The target is the Asp23/Gls24 family envelope stress response protein from *Mycoplasmopsis pulmonis*, possibly a single domain of it.

Target sequence: MAFILGKIKNKLGENSMENLKLDIINNLKNIIGFCSLTNIDLSEAFAKKVNENKWNELILIETNEKQVSIKFALIVMDSIRLDFIMKSIKASIKNILSSYSLTIKTLDIYVRGVSCDKK

Starting binder, the first parent: MSKQERLRLEGDERMQKFLKENPGSYVEVHIQEEIMIYDNKDKKGKHVFRVIIPLSEEENPDKPVKFIDFN

Here is the predicted structure of the unmutated complex.
Amino acid sequence: MAFILGKIKNKLGENSMENLKLDIINNLKNIIGFCSLTNIDLSEAFAKKVNENKWNELILIETNEKQVSIKFALIVMDSIRLDFIMKSIKASIKNILSSYSLTIKTLDIYVRGVSCDKK
Amino acid sequence: MSKQERLRLEGDERMQKFLKENPGSYVEVHIQEEIMIYDNKDKKGKHVFRVIIPLSEEENPDKPVKFIDFN
Repeated sequence: MAFILGKIKNKLGENSMENLKLDIINNLKNIIGFCSLTNIDLSEAFAKKVNENKWNELILIETNEKQVSIKFALIVMDSIRLDFIMKSIKASIKNILSSYSLTIKTLDIYVRGVSCDKK
Repeated sequence: MSKQERLRLEGDERMQKFLKENPGSYVEVHIQEEIMIYDNKDKKGKHVFRVIIPLSEEENPDKPVKFIDFN
């Protein structure tokens, strides 16, 4: 009984939030020029390699009604134009959110590195 | 070649140079409906490089991609 009340307090349910983060992660891995997520704490001087099984902790999502603000940090390939990568991310996230009946309010992305050993 | 495409190519080159020349720094990319006024007080002593990308799906000359390098 008490666990039901906890779920009512959140705008987006805990399971829906986990699914949204997983959908974002799975689609990010398919974007040309994407290498990895990295630590979101910008007070840390350098980007860190983070195991993929912890990437859900690296995406911050805030919801208000039908709008979301999403924040994460990443490393990209330097051979792919950043604006192409970011527009691909924008399109992918817009498409994912539409399946949840949500729209982007803000998408804040921190590029902490431009070289990766993806092969 | 359009003016916007040239600006995007030049902006990308400046952004990559910034990351390579400033170890430990990062580029802030903001994809949003409106341009916000950014204050770099929280990043004292750091160069700040920002990229503003509109939410719209088509090119809009009135809302171009912006590359902002605060020296």

The structures and the outcomes below are all computed, by predicting each complex and judging its binding interface; none is measured, and whether any of these designs really binds is unknown.

The first variant carries V27A/E33R/E57L. In the parent, the binder's V27 pairs backbone to backbone with target V111 along a strand edge, E57 forms a salt bridge with target K94, and E33 has no steady contact. Here is the call for V27A/E33R/E57L: predicted binding is far down. The model gives no reliable placement, so no new contacts can be read. Swapping acidic E57 for leucine gives up a charge pair with a lysine, which may contribute.

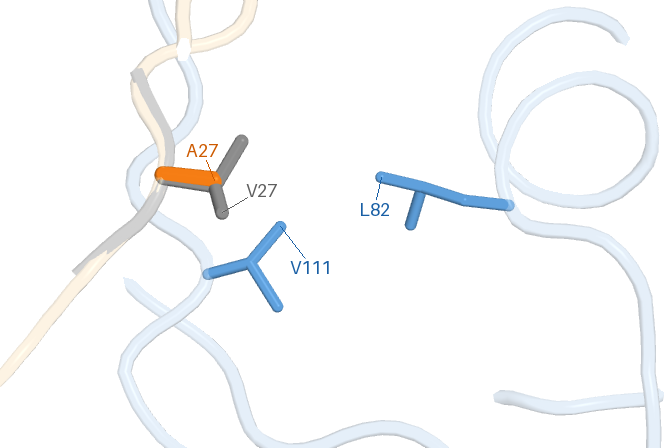
Close-up of V27A with target residues L82 and V111; the old side chain is gray, the new one orange and the target's residues blue. These views use one predicted model apiece and draw its polar contacts as dashes; the description keeps to bonds found in a majority of the models.

The next variant is E5K/R8M/K20Y. Binder R8 forms a salt bridge with target D83, though it also sits near the like-charged R81 and K87; K20 pairs with target D78 and lies against V114; E5 touches nothing steadily. Of the two, the parent and the E5K/R8M/K20Y variant, the better predicted binder is the parent, by a wide margin. The variant's pose is too uncertain to interpret. Two of the substitutions remove positive charges that face target aspartates, a plausible source of the loss.

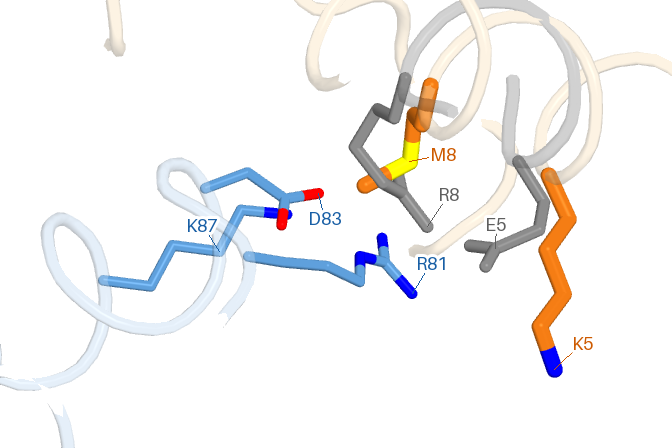
Close-up of R8M and E5K with target residues R81, D83 and K87.

E5I/Y26F/L55F follows on the same parent. Binder Y26 packs against target L42, Y110 and R112, while L55 lies on I104 and its backbone hydrogen-bonds to K94. The binder bearing E5I/Y26F/L55F is predicted to engage the target far less tightly than the parent does. No dependable arrangement emerges from the model. Y26F removes only a hydroxyl, so a polar role for that group is possible, but the three changes cannot be separated.

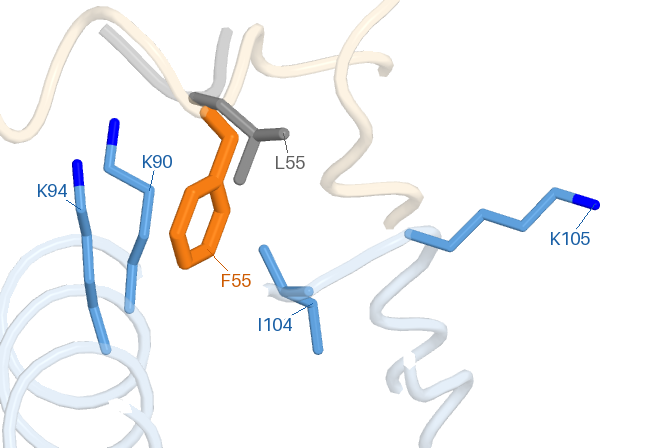
Close-up of L55F with target residues K90, K94, I104 and K105.

L9E/Y26L changes two residues that touch target arginines: L9 rests on R81, and Y26 sits among L42, Y110 and R112. For binding to the target, L9E/Y26L is predicted to be detrimental. The new side chains cannot be placed with confidence. Leucine lacks the aromatic ring that Y26 offers to Y110 and R112, which may outweigh any attraction between E9 and R81.

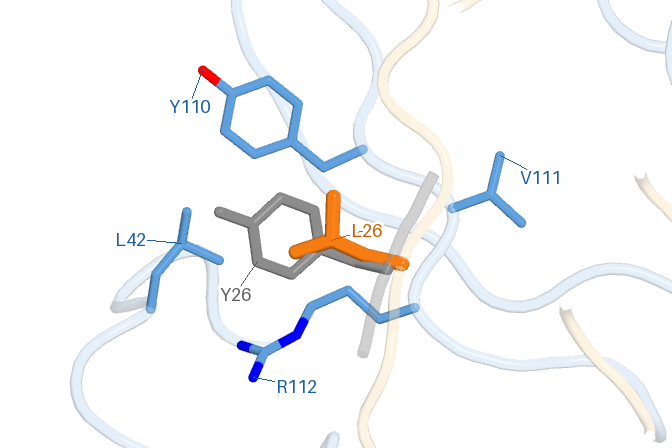
Close-up of Y26L with target residues L42, Y110, V111 and R112.

R8K/V65A keeps a positive charge at position 8, where the parent's arginine pairs with target D83, and trims V65, which makes only slight contact with target K87. Computed R8K/V65A vs. the parent: the outcome is negative for binding. The predicted pose is again unreliable. Lysine could in principle still pair with D83, so the known contacts do not explain the drop.

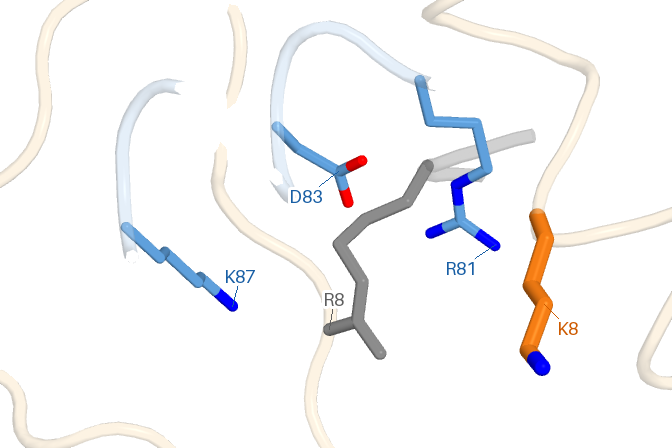
Close-up of R8K, laid onto the earlier design's pose, with target residues R81, D83 and K87.

L19Y/I31V alters two hydrophobic residues. Binder L19 packs on target V114; I31 lies against K90 and L107 and shares backbone hydrogen bonds with L107. Here is the call for L19Y/I31V: predicted binding is far down, and the parent stays. With no trustworthy pose, the new contacts remain unknown. A bulkier, more polar tyrosine may fit poorly beside V114, while valine offers I31's neighbors less surface.

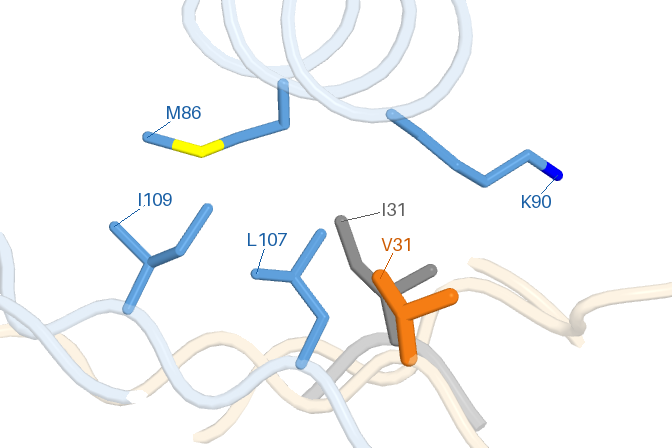
Close-up of I31V with target residues M86, K90, L107 and I109.

G24Q/Y26L/V27Y clusters its substitutions around the start of the binder's first strand. G24 lightly touches target A45 and F46, Y26 packs on L42, Y110 and R112, and V27 pairs by backbone with V111. Of the two, the parent and the G24Q/Y26L/V27Y variant, the better predicted binder is again the parent, by far. The variant has no well-defined placement. Added bulk at two neighboring positions and the loss of an aromatic ring at a third could each disturb this edge.

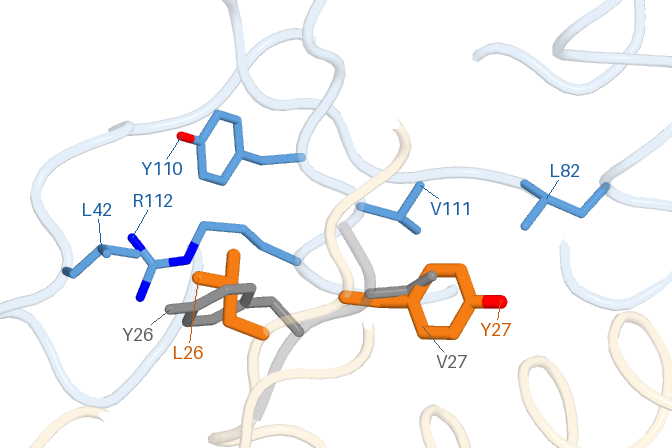
Close-up of Y26L and V27Y with target residues L42, L82, Y110, V111 and R112.

E5D/L9M/L19V makes three conservative changes along the binder's helix. E5 has no steady contact, L9 packs on target R81, and L19 packs on target V114. The binder bearing E5D/L9M/L19V is predicted to engage the target far less tightly than the parent does. The model cannot settle on a pose. The size of the fall is surprising for such mild substitutions, and the contacts do not account for it.

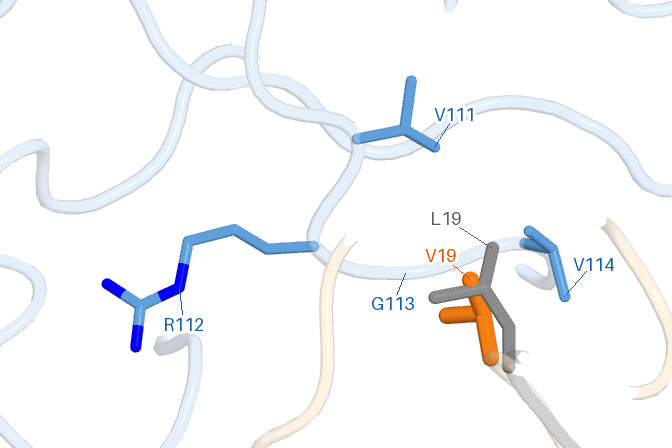
Close-up of L19V with target residues V111, R112, G113 and V114.

E5Y/E28G comes next. E5 still touches nothing steadily, whereas binder E28 packs its side chain on target Y110. For binding to the target, E5Y/E28G is predicted to be strongly beneficial, and both substitutions pass into the new parent. Y5 now lightly meets R81, and G28 makes only slight contact with I109 and Y110. Elsewhere, M36 reaches D83 and M86, Y38 reaches M86, and L55 settles on K87 and K90; I53 leaves M86 for D83, and P54 loses its backbone bond to K90. Removing a charged side chain from beside an aromatic ring may help the strand settle, though the pair of changes is not separated.

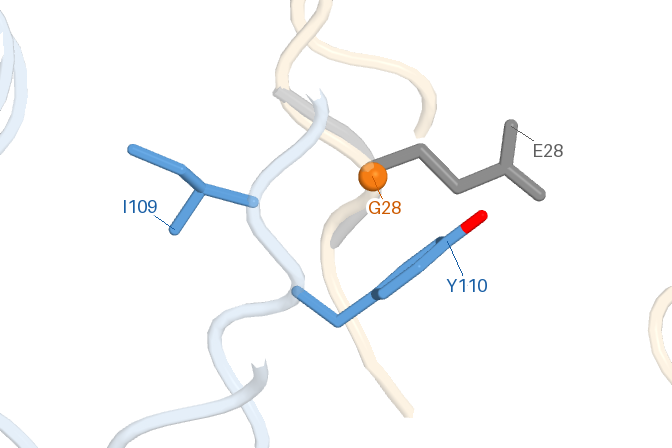
Close-up of E28G with target residues I109 and Y110.

G28E/L55F is built on this new parent, restoring glutamate at 28 and placing phenylalanine at 55, where leucine packs on target K87 and K90 and its backbone hydrogen-bonds to K87. Computed G28E/L55F vs. the parent: the outcome is strongly negative for binding. The confident pose disappears. Bringing back a charge next to Y110 is one candidate cause, consistent with the preceding variant, but L55F is changed too.

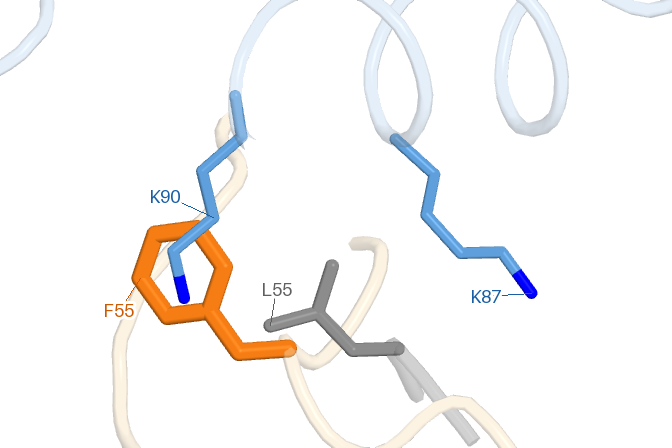
Close-up of L55F, laid onto the earlier design's pose, with target residues K87 and K90.

L19Y/I53K/E57M touches three contact points. In the current parent, L19 packs on target V111 and V114, I53 on D83, and E57 forms salt bridges with R81 and K87 despite lying near the like-charged D83. Here is the call for L19Y/I53K/E57M: predicted binding is far down. No reliable new contacts can be described. Methionine cannot replace E57's charge pairing with two basic residues, which may be part of the problem.

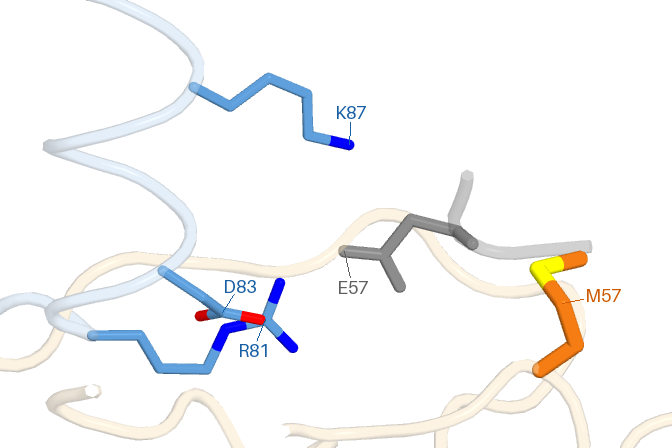
Close-up of E57M, laid onto the earlier design's pose, with target residues R81, D83 and K87.

G24F/Y38W/L55D adds two large aromatic residues and one acid. G24 lightly touches target A45 and F46, Y38 packs on D83 and M86, and L55 lies on K87 and K90. Of the two, the parent and the G24F/Y38W/L55D variant, the better predicted binder is the parent, by a wide margin. Here new contacts are visible: F24 packs on E44 and A45, W38 adds L82, D55 forms a salt bridge with K90, and H30 packs on Y110. Yet M36 and I53 let go of D83, and E57 loses its pairing with R81. The extra bulk may push neighbors aside, so local gains need not help the whole.

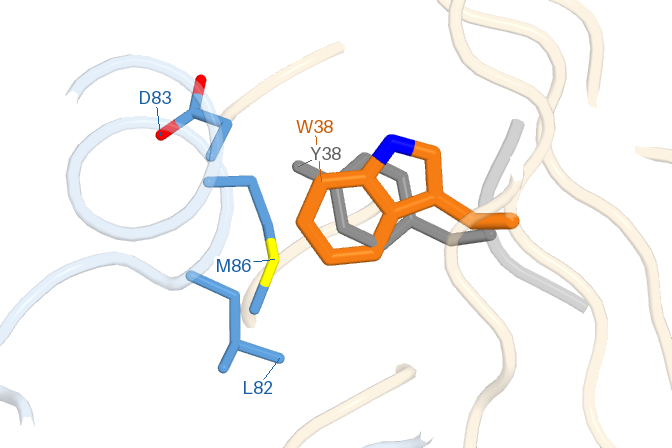
Close-up of Y38W with target residues L82, D83 and M86.

Q16V/L55F/E57D includes a polar helix residue: the side chain of Q16 hydrogen-bonds to the backbone of target D78 and I80 and packs on D78 and L82. L55 and E57 meet the basic residues described above. The binder bearing Q16V/L55F/E57D is predicted to engage the target far less tightly than the parent does. Its pose is not dependable. Valine cannot make Q16's side-chain hydrogen bonds, and aspartate is shorter than E57, so either could matter.

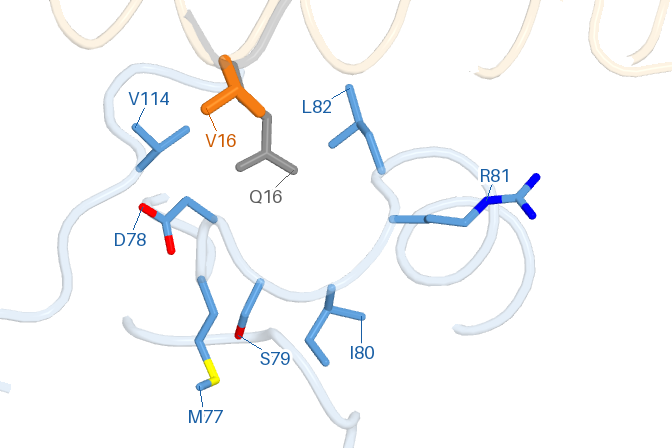
Close-up of Q16V with target residues M77, D78, S79, I80, R81, L82 and V114.

Q16A/Q32T/L55F again alters Q16, along with Q32, which only grazes target K90, and L55. For binding to the target, Q16A/Q32T/L55F is predicted to be strongly detrimental. The binder shifts on the target: A16 touches nothing steadily, T32 grazes K105 and T106, and F55 packs on K90, I104, T106 and L107 while its backbone bonds to K90. K44 meets S43 and P54 regains its backbone bond to K90, but M36 and Y38 lose their contacts with the target helix. Alanine's inability to hydrogen-bond through its side chain may loosen the helix's hold.

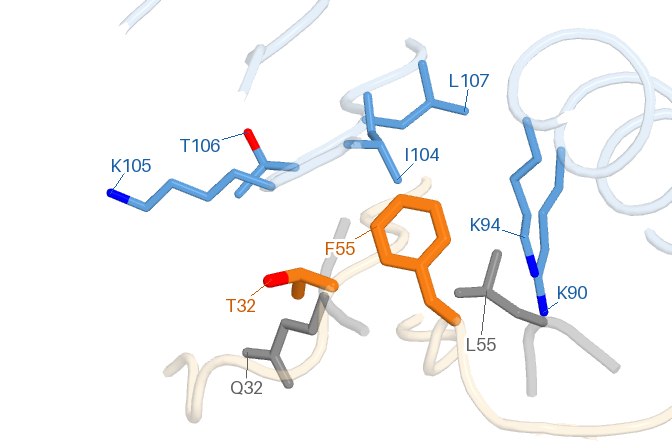
Close-up of L55F and Q32T, with the old binder laid onto the new pose, and target residues K90, K94, I104, K105, T106 and L107.

V27I/Y38F/L55F combines three hydrophobic or aromatic replacements. V27 pairs by backbone with target V111, Y38 packs on D83 and M86, and L55 covers K87 and K90. Computed V27I/Y38F/L55F vs. the parent: the outcome is positive for binding, and all three substitutions carry forward. I27 keeps the backbone pairing, F38 adds L82 to its contacts, and F55 stays on K87 and K90. I31 also reaches M86 and E33's backbone bonds to K90, while M36 leaves M86 and E57 loses K87 but keeps R81. Greater hydrophobic character near L82 and M86 may help, though no single change can be credited.

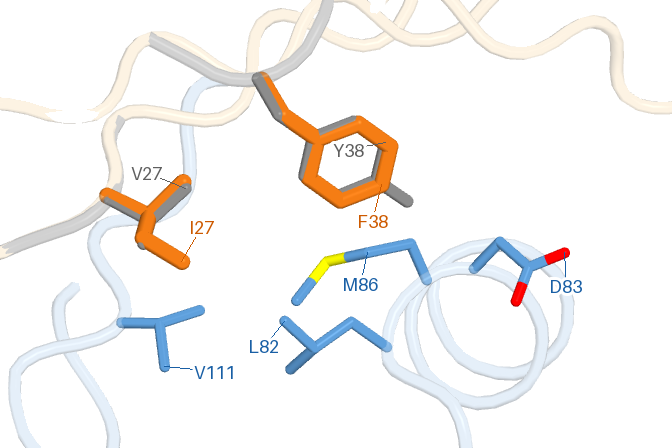
Close-up of Y38F and V27I with target residues L82, D83, M86 and V111.

Q16F/I31V/F55E starts from that parent. Q16 bonds through its side chain to the backbone of target I80 and packs on D78 and L82; I31 packs on M86, K90 and L107; F55 lies on K87 and K90. Here is the call for Q16F/I31V/F55E: predicted binding is far down. The pose is lost with it. Phenylalanine has no polar group to replace Q16's hydrogen bond, a likely but unisolated cost.

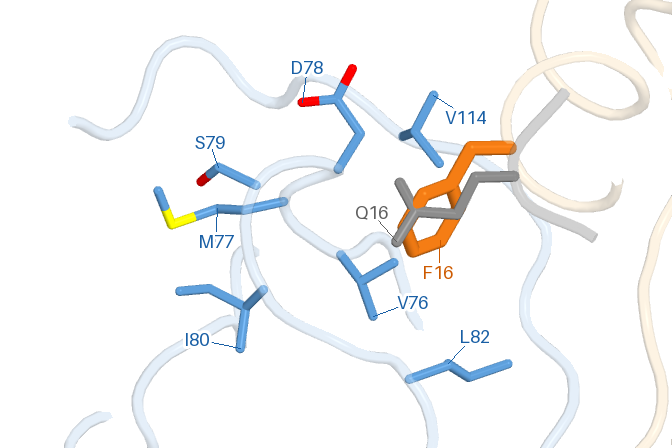
Close-up of Q16F with target residues V76, M77, D78, S79, I80, L82 and V114.

Y5E/L19V returns position 5 to glutamate and shortens L19. Y5 only grazes target R81, and L19 packs on V111 and V114. Of the two, the parent and the Y5E/L19V variant, the better predicted binder is neither; they come out about equal, and the parent is kept. E5 has no steady contact, V19 packs on G113 and V114, L9 now rests on R81, and I27 packs on V111. Valine's remaining hydrophobic surface may suffice here.

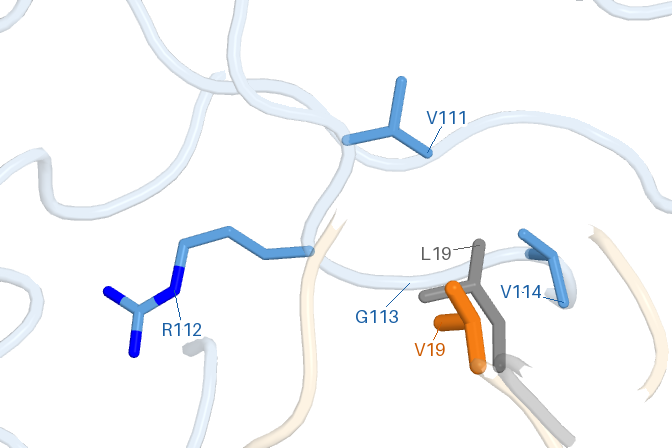
Close-up of L19V with target residues V111, R112, G113 and V114.

The best design overall is therefore the last parent, which differs from the starting binder by E5Y, V27I, E28G, Y38F and L55F and is predicted to bind far better.

Final binder: MSKQYRLRLEGDERMQKFLKENPGSYIGVHIQEEIMIFDNKDKKGKHVFRVIIPFSEEENPDKPVKFIDFN

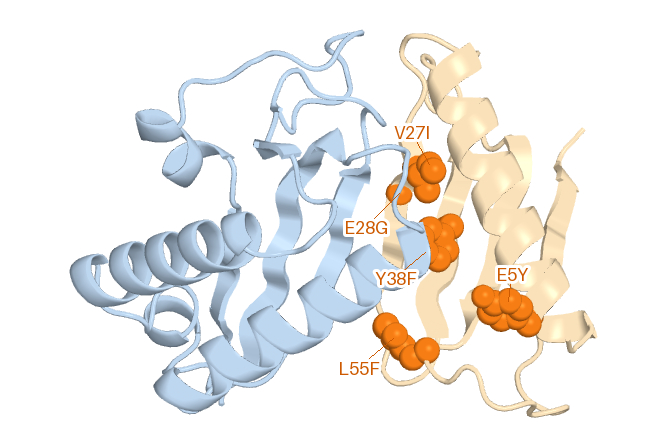
The whole final complex, with the target pale blue, the binder pale orange and the side chains that differ from the start shown as orange spheres.

Taken together, the predictions favor a binder that joins a helix to a strand edge. On the helix, R8 and K20 supply positive charge to target D83 and D78, and Q16 supplies a side chain that can hydrogen-bond to the target backbone; every variant that changes any of these three falls, always alongside other substitutions. Position 19 wants a modest hydrophobic residue: leucine serves, valine is tolerated in the final background, and both variants with tyrosine fail.

Along the strand, residues 27, 29 and 31 pair with target V111, I109 and L107. Isoleucine is accepted at 27, whereas the variants with alanine or tyrosine there lose. Isoleucine at 31 looks preferable to valine, and tyrosine at 26 to leucine or phenylalanine. At 28, glycine appears better than glutamate beside Y110, since the variant that gains it rises and the one that reverses it falls. Position 5 seems to matter little.

Facing the target's L82 and M86, position 38 suits phenylalanine, while the variant with tryptophan fails. Near the basic R81, K87 and K90, glutamate at 57 is worth keeping. Phenylalanine at 55 is less certain: it appears in one improved variant and several poor ones, so its value may depend on its companions. The predictions advise against losing the charges that face D78 and D83, replacing Q16 with a nonpolar residue, or crowding the strand edge with bulk.